# Mutating a nanobody against a Lentisphaerota carrier domain

The target is a carrier domain-containing protein from Lentisphaerota: MENPTADQVKAWLLEEISAITGTDAKLIDPSHSLSQNGISSMGFVELLIGISREFKIELLNSELSASDVASIDAFAAKIARTGS

The starting nanobody is: QVQLVESGGGSVQAGGSLRLSCAASGNTSVIQVFGWFRQGPGKEREGVASILRVNGLTYYTDSVKGRFTISQDNAKNTIYLQMNSLKPEDTAMYFCAGLDLSGWSSSSREHLMYWGRGTQVTVSS

Structure prediction before any mutation:
């Protein structure tokens, strides 16, 4: 996906987190962090890999900060800014 | 051709601290993410902390957040896990892991995990 909006990225993230954790996507709180939504350290790495594939960006080589991953909403915004 | 050797495990009373070390050797430049995993009695192995090598970004599972700190010393090819405020439920075999993504692309799903042999951490009440 090229030039995704933050809302498109957020929708994708909610589905992917649901698949990783087994939690219904509607129960995932996008204002909370990945860890608060049940993502383990391996789940986080799997998520980074999936994002890089889906949006054709290299998050492992990009400038990511703690604030960028402080919530699903913040993460979606960072990915959308990086994916253009 | 990456070797990971953990050390620093042992027994400690609840509330105590331990520092684990993981010495990496061999072709370590292929490793993009280092992590610590643990496996408690009768449980599946779970990731507890990871660090992105290029920028030092850390991630923690919620049960250890605020108590555990992963760090790296690239000059020594060593990864650390500082474990504070230990609880009996932290009792597990702790494994160092390295993720090789050098073969990763949009058309390839290949990645390699390198594992240490583990070091036992036992927390008594």
């Amino acid at each position: 996906m090229e030039n995704p909006t933050a809302d498109q990225v957020k929708a994708w993230l909610l589905e992917e987190i649901s698949a990783i954790t087994g939690t219904d996507a509607k129960l995932i709180d996008p204002s909370h962090s990945l860890s608060q939504n049940g993502i383990s350290s391996m789940g986080f790495v799997e998520l980074l890999i999936g994002i890089s594939r889906e949006f054709k960006i290299e998050l492992l080589n990009s400038e990511l900060s703690a604030s960028d991953v402080a919530s699903i909403d913040a993460f979606a915004a960072k990915i959308a800014r990086t994916g253009s | 051709q990456v070797q990971l050797v953990e050390s620093g495990g042992g027994s400690v009373q609840a509330g105590g601290s331990l520092r684990l070390s993981c010495a990496a050797s061999g072709n370590t430049s292929v490793i993009q993410v280092f992590g610590w995993f643990r496996q408690g009695p009768g449980k599946e192995r779970e990731g507890v902390a990871s660090i992105l090598r290029v920028n030092g970004l850390t991630y923690y599972t919620d049960s250890v957040k605020g108590r555990f700190t992963i760090s790296q010393d690239n000059a020594k090819n060593t990864i650390y896990l500082q474990m504070n405020s230990l609880k009996p439920e932290d009792t597990a075999m702790y494994f160092c892991a390295g993720l090789d993504l050098s073969g990763w692309s949009s058309s390839s799903r290949e990645h390699l995990m390198y594992w240490g042999r583990g070091t036992q951490v036992t927390v008594s009440s």

Residues are numbered sequentially along each chain, without an antibody numbering scheme. Every structure and binding effect here is a computational prediction, with no experimental measurement behind it.

The nanobody starts out against a largely helical face. In CDR2, its Tyr59 nestles among the target's Leu34, Ser35, Ile39, Ser40, Ser41 and Phe44, while CDR3 covers the target's Met42, Val45, Ile49, Arg53 and Leu60. The framework adds hydrogen bonds to the target's Ser35 and Ser41. Each variant below mutates the nanobody and is compared with the baseline, the best design so far.

## Trp104 to Ala

Trp104, in CDR3, rests against the target's Ile49 and Arg53. What does trimming it to Ala do?

Predicted binding improves, making this the baseline. Ala104 only grazes the target's Arg53, but the nanobody's Leu57 now reaches the target's Val69, and its Thr61 hydrogen-bonds to the target's Ser41 backbone. Removing the bulky ring may let the nanobody settle better.

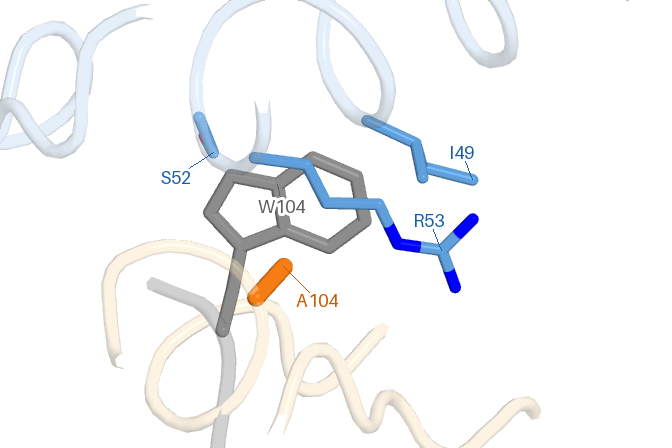
Trp104 to Ala near the target's Ile49, Ser52 and Arg53, with the old side chain gray, the new one orange and target residues blue. In every panel, a dashed line is a polar contact in that particular model; the text counts only contacts that most of the models share.

## Ser105 to Lys

Neighboring Ser105 has no lasting target contact. Does Lys weaken or strengthen binding?

Neither: the prediction holds steady, and Ser stays. Lys105 merely brushes the target's Arg53.

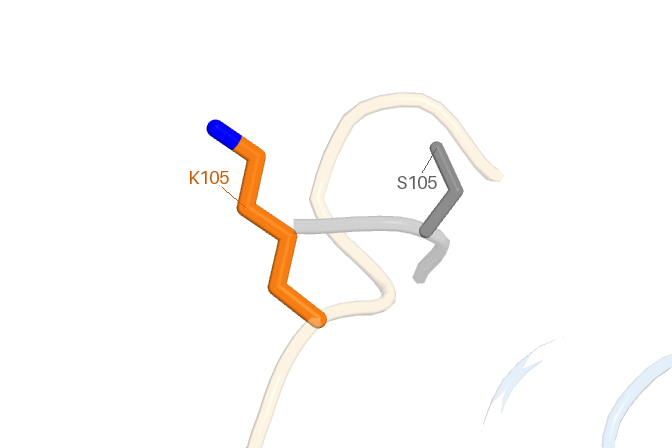
Ser105 to Lys, with no target residue close enough to draw.

## Asn55 to Asp

Asn55, in CDR2, lightly touches the target's Leu60, Ser62 and Leu64. Does Asp leave affinity intact?

No, predicted affinity drops sharply, so Asn stays. The variant has no reliable pose to interpret. One possibility is that Asp, unable to donate a side-chain hydrogen bond, sits poorly near the target's backbone carbonyls.

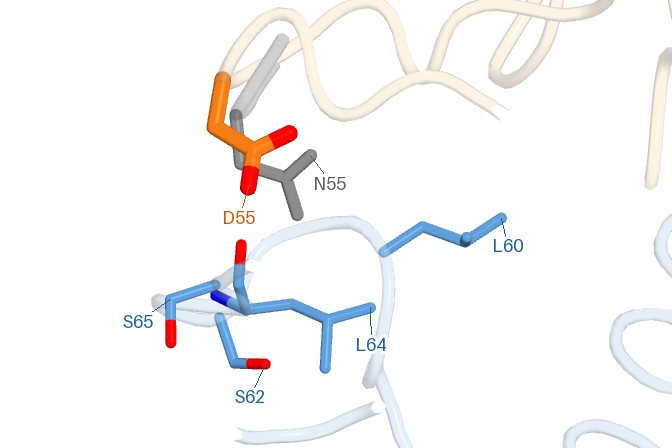
Asn55 to Asp beside the target's Leu60, Ser62, Leu64 and Ser65.

## Leu57 to Phe

Leu57, in CDR2, lies against the target's Phe44, Leu64, Ser65, Ala66 and Val69. What follows from a change to Phe?

Predicted binding is greatly enhanced, and Phe joins the baseline. The ring keeps those partners except Ala66 and probably fills this hydrophobic patch better. The nanobody's Asn55 also gains hydrogen bonds to the backbone of the target's Leu59 and Leu60.

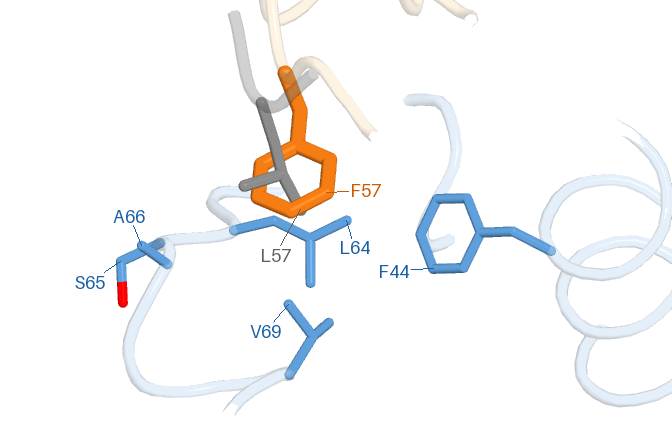
Leu57 to Phe among the target's Phe44, Leu64, Ser65, Ala66 and Val69.

## Gln32 to Asp

Gln32, in CDR1, makes no consistent target contact. Does Asp weaken or strengthen binding?

It strengthens predicted binding and is kept. Asp32 and the nanobody's Leu101 both pick up contact with the target's Leu60. With no salt bridge appearing, the benefit may come from adjusted loop packing.

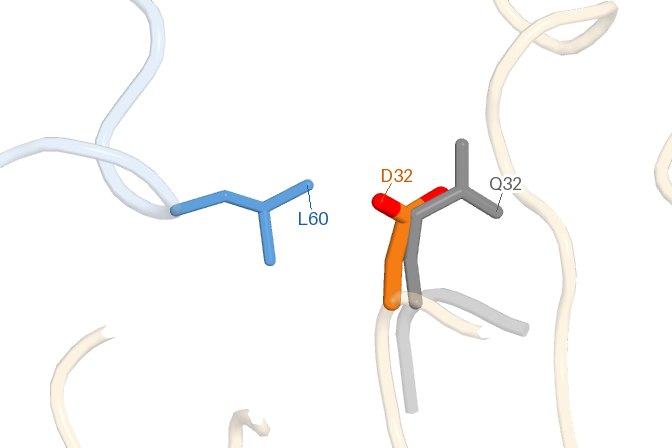
Gln32 to Asp next to the target's Leu60.

## Ser105 to Lys again

Ser105 now skims the target's Arg53. Does Lys leave this baseline's affinity intact?

Yes, predicted affinity is about the same, and Ser remains. Lys105 forms a salt bridge with the target's Glu58, but surface charge pairs often barely repay the water they displace.

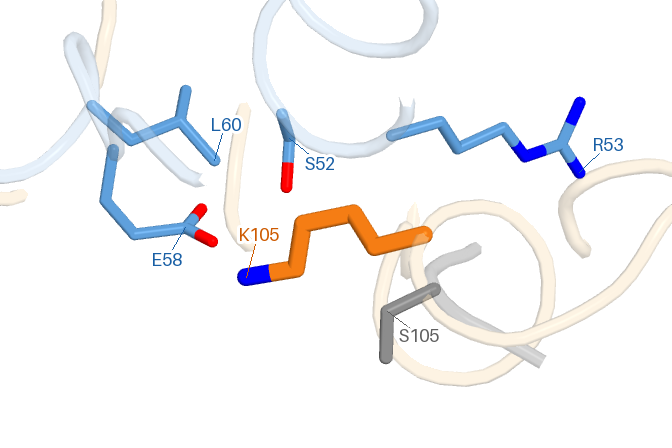
Ser105 to Lys near the target's Ser52, Arg53, Glu58 and Leu60.

## Leu52 to Ile, Arg53 to Thr and Arg109 to Gly

In CDR2, Leu52 contacts the target's Leu48 and Leu60. The nanobody's own Arg53 and its CDR3 Arg109 have no regular partners. How does the triple variant fare?

Predicted binding falls steeply, and the baseline stands. The pose shifts: Ile52 meets the target's Val45, Thr53 stays unengaged, and the nanobody's Tyr59 and Asp62 lose packing against the target's Ser35. This variant alone cannot assign blame.

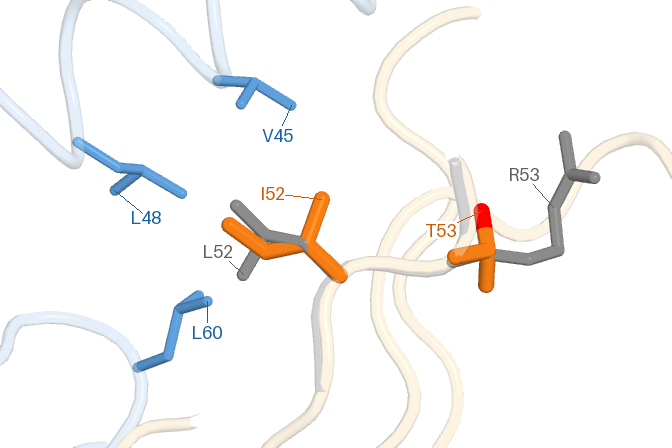
Leu52 to Ile and Arg53 to Thr, with the target's Val45, Leu48 and Leu60.

## His111 to Met

His111, in CDR3, just reaches the target's Met42 and Ile49. Does Met weaken or strengthen binding?

It weakens predicted binding considerably and is set aside. Met111 only grazes the target's Val45 and Ile49, while the nanobody's Leu99 trades the target's Met42 for Val45. These small changes hardly explain so large a loss.

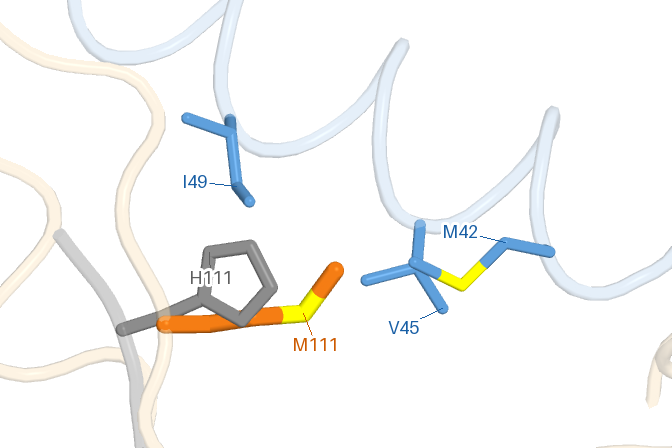
His111 to Met beside the target's Met42, Val45 and Ile49.

## Arg109 to Gly

Arg109 has no stable hold on the target. Does replacing it alone with Gly leave affinity intact?

No, predicted affinity plunges, so Arg stays. The nanobody adopts a different pose, with Gly109 brushing the target's Ala66. Flexible glycine may unsettle CDR3, which could also account for the earlier triple's loss.

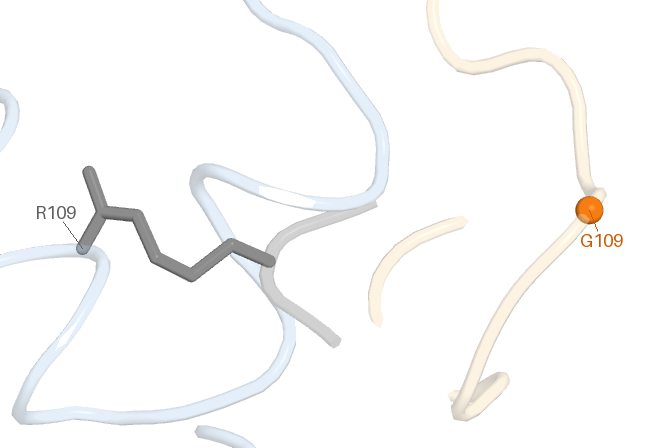
Arg109 to Gly, with no target residue within drawing range.

## Leu52 to Ile, Val54 to Arg and His111 to Met

Leu52 contacts the target's Leu48 and Leu60, Val54 in CDR2 skims that same Leu60, and His111 skims the target's Met42 and Ile49. What do these mutations do together?

Predicted binding improves, and all three enter the baseline. Ile52 keeps the target's Leu60, Arg54 lies against and hydrogen-bonds to the target's Asn61, and Met111 now packs against the target's Met42, Val45 and Ile49. No single mutation can take the credit, but Met111 did badly alone, so its effect appears to depend on context.

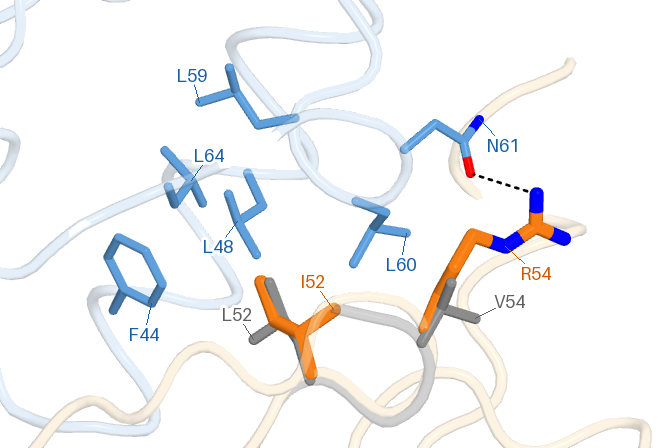
Leu52 to Ile and Val54 to Arg near the target's Leu48, Leu60 and Asn61.

## Asp32 to Ile, Arg54 to Asn and Leu99 to Ile

These residues touch the target's Leu60, Asn61 and Val45, respectively. Does changing them together weaken or strengthen binding?

It weakens predicted binding, and none is kept. Each replacement retains its partner, but Asn54 offers only a hydrogen bond, and the nanobody's Leu101 loses the target's Val45. Looser packing is plausible, though the cause is not isolated.

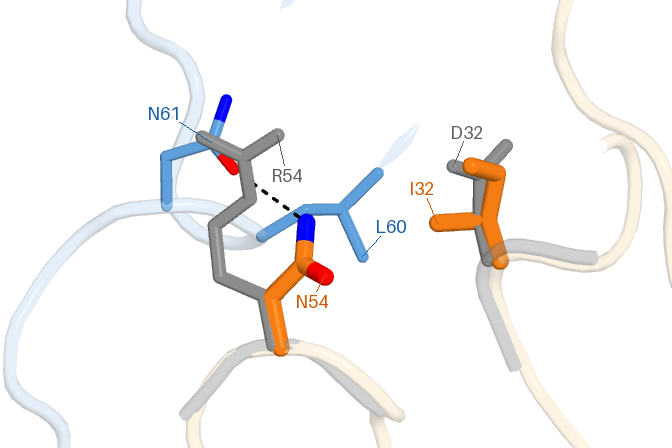
Arg54 to Asn and Asp32 to Ile beside the target's Leu60 and Asn61.

## Tyr59 to Trp

Tyr59 fills its niche and hydrogen-bonds to the backbone of the target's Ser35 and Ile39. Does Trp leave affinity intact?

No, predicted affinity is far lower, and Tyr stays. Trp59 reaches the target's Val69 and bonds to the Ile39 and Ser40 backbone, but loses the Ser35 bond. The niche seems to suit tyrosine's size and hydroxyl.

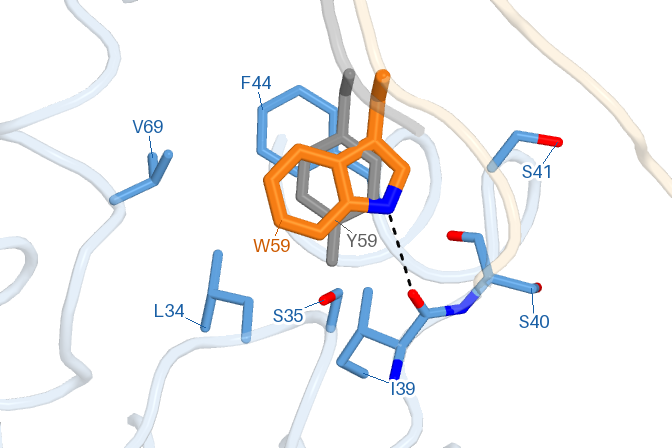
Tyr59 to Trp among the target's Leu34, Ser35, Ile39, Ser40, Ser41, Phe44 and Val69.

## Arg54 to Lys

Arg54 both packs against and hydrogen-bonds to the target's Asn61. What is the effect of Lys?

Predicted binding is essentially unaltered, and Arg remains. Lys54 keeps the hydrogen bond without the packing, suggesting that either long, positive side chain will serve.

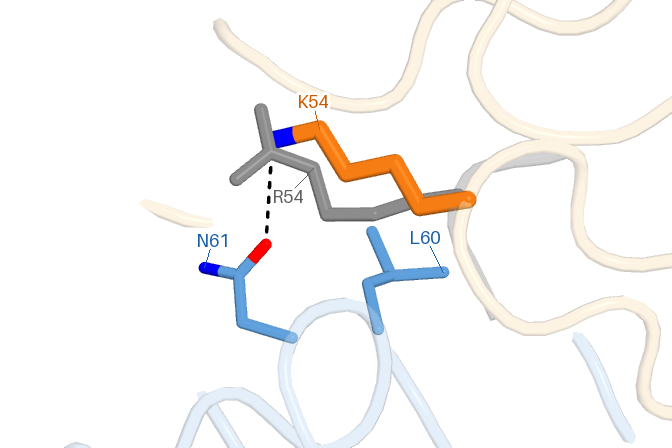
Arg54 to Lys near the target's Leu60 and Asn61.

## Ser108 to Trp

Ser108, in CDR3, has no persistent target contact. Does Trp weaken or strengthen binding?

It weakens predicted binding and is dropped. Trp108 reaches the target's Ile49, while the nanobody's Arg54 loses packing against the target's Asn61. As at position 104, bulk here may disturb how the nanobody sits.

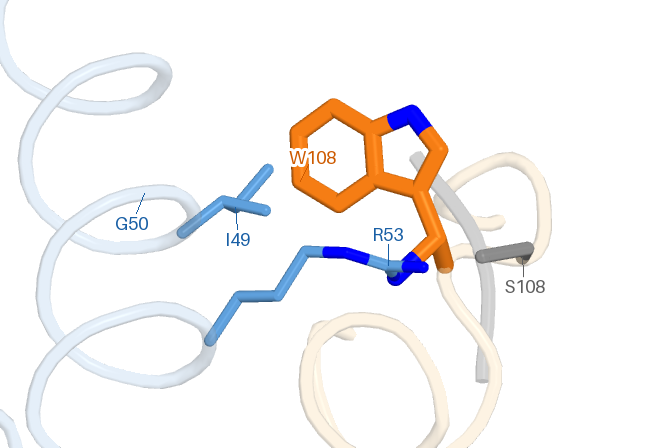
Ser108 to Trp by the target's Ile49, Gly50 and Arg53.

## Arg109 to Gly, Glu110 to Arg and Met111 to Gly

Along CDR3, Arg109 now grazes the target's Arg53, Glu110 has no regular partner, and Met111 covers the target's Met42, Val45 and Ile49. Does rewriting this stretch leave affinity intact?

No, predicted affinity falls heavily, and the baseline holds. Gly109 makes a backbone hydrogen bond to the target's Arg53 and Arg110 brushes the target, but Gly111 loses contact. Lost hydrophobic packing and a floppier loop may both contribute.

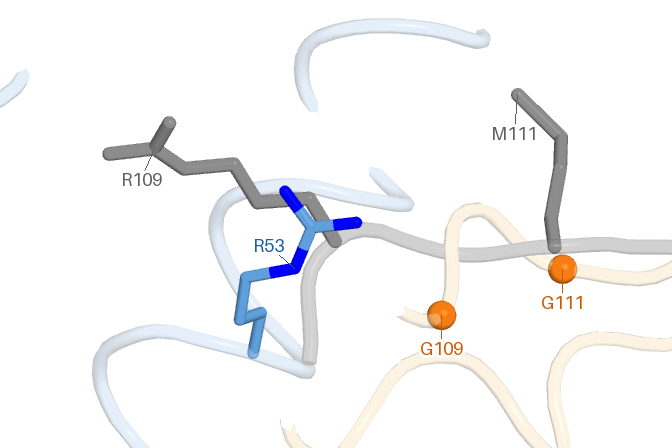
Met111 to Gly and Arg109 to Gly, with the target's Arg53.

## Ser108 to Gly

Ser108 still lacks a steady partner. What happens with Gly?

Predicted binding barely changes, and Ser stays. Gly108 only skims the target's Arg53, so the serine side chain probably contributes little.

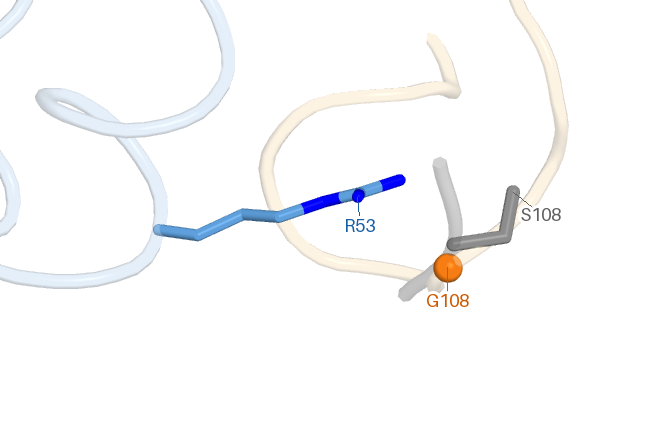
Ser108 to Gly near the target's Arg53.

## Ser105 to Asn

Ser105 now lightly touches the target's Ser52 and Glu58. Does Asn weaken or strengthen binding?

Neither: the prediction is steady, and Ser is retained. Asn105 hydrogen-bonds to the target's Glu58, but like the earlier salt bridge, this peripheral contact seems to add little.

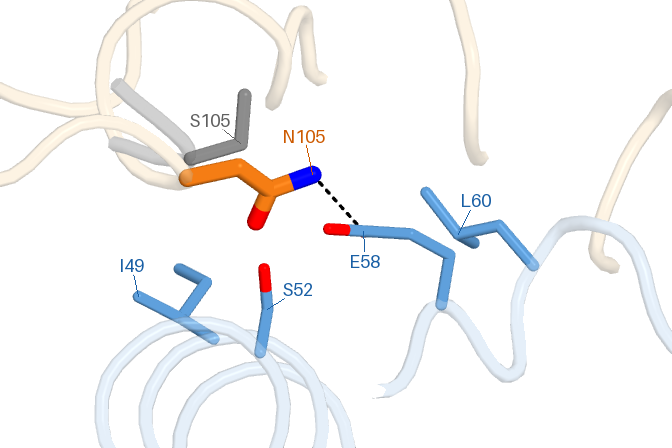
Ser105 to Asn near the target's Ile49, Ser52, Glu58 and Leu60.

## What this target wants

The best design carries Gln32 to Asp, Leu52 to Ile, Val54 to Arg, Leu57 to Phe, Trp104 to Ala and His111 to Met. It has a confidently modelled interface and is predicted to bind far better than the start.

Its sequence is: QVQLVESGGGSVQAGGSLRLSCAASGNTSVIDVFGWFRQGPGKEREGVASIIRRNGFTYYTDSVKGRFTISQDNAKNTIYLQMNSLKPEDTAMYFCAGLDLSGASSSSREMLMYWGRGTQVTVSS

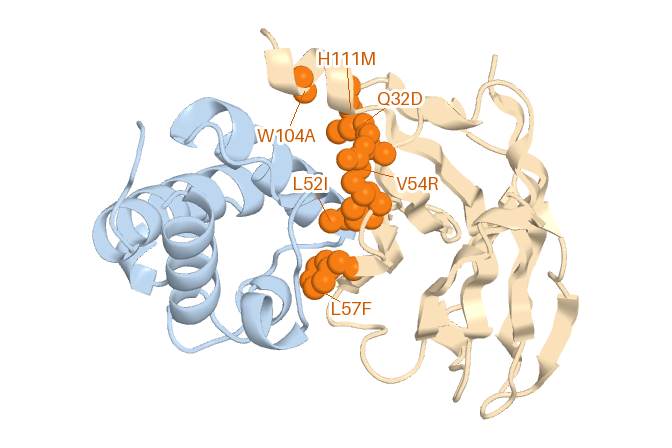
The final complex, with the target pale blue, the nanobody pale orange and the mutated side chains as orange spheres.

The predictions favor a closely fitted CDR2: Phe57 against the target's Phe44, Leu64 and Val69, Tyr59 bonded to its Ser35 and Ile39 backbone, and neutral Asn55 bonded to its Leu60 and Ser62 backbone. Arg or Lys at 54 suits the target's Asn61, while Asp32 and Ile52 flank its Leu60. The framework supplies hydrogen bonds to the target's Ser35 and Ser41.

In CDR3, they favor small Ala104 and hydrophobic Leu99, Leu101 and Met111 over the target's Met42, Val45 and Ile49, though Met111 is favored only alongside the mutations at 52 and 54. They argue against Trp at 59, 104 or 108, Asp at 55 and Gly at 109, and show no clear reward for polar contacts from position 105 to the target's Glu58.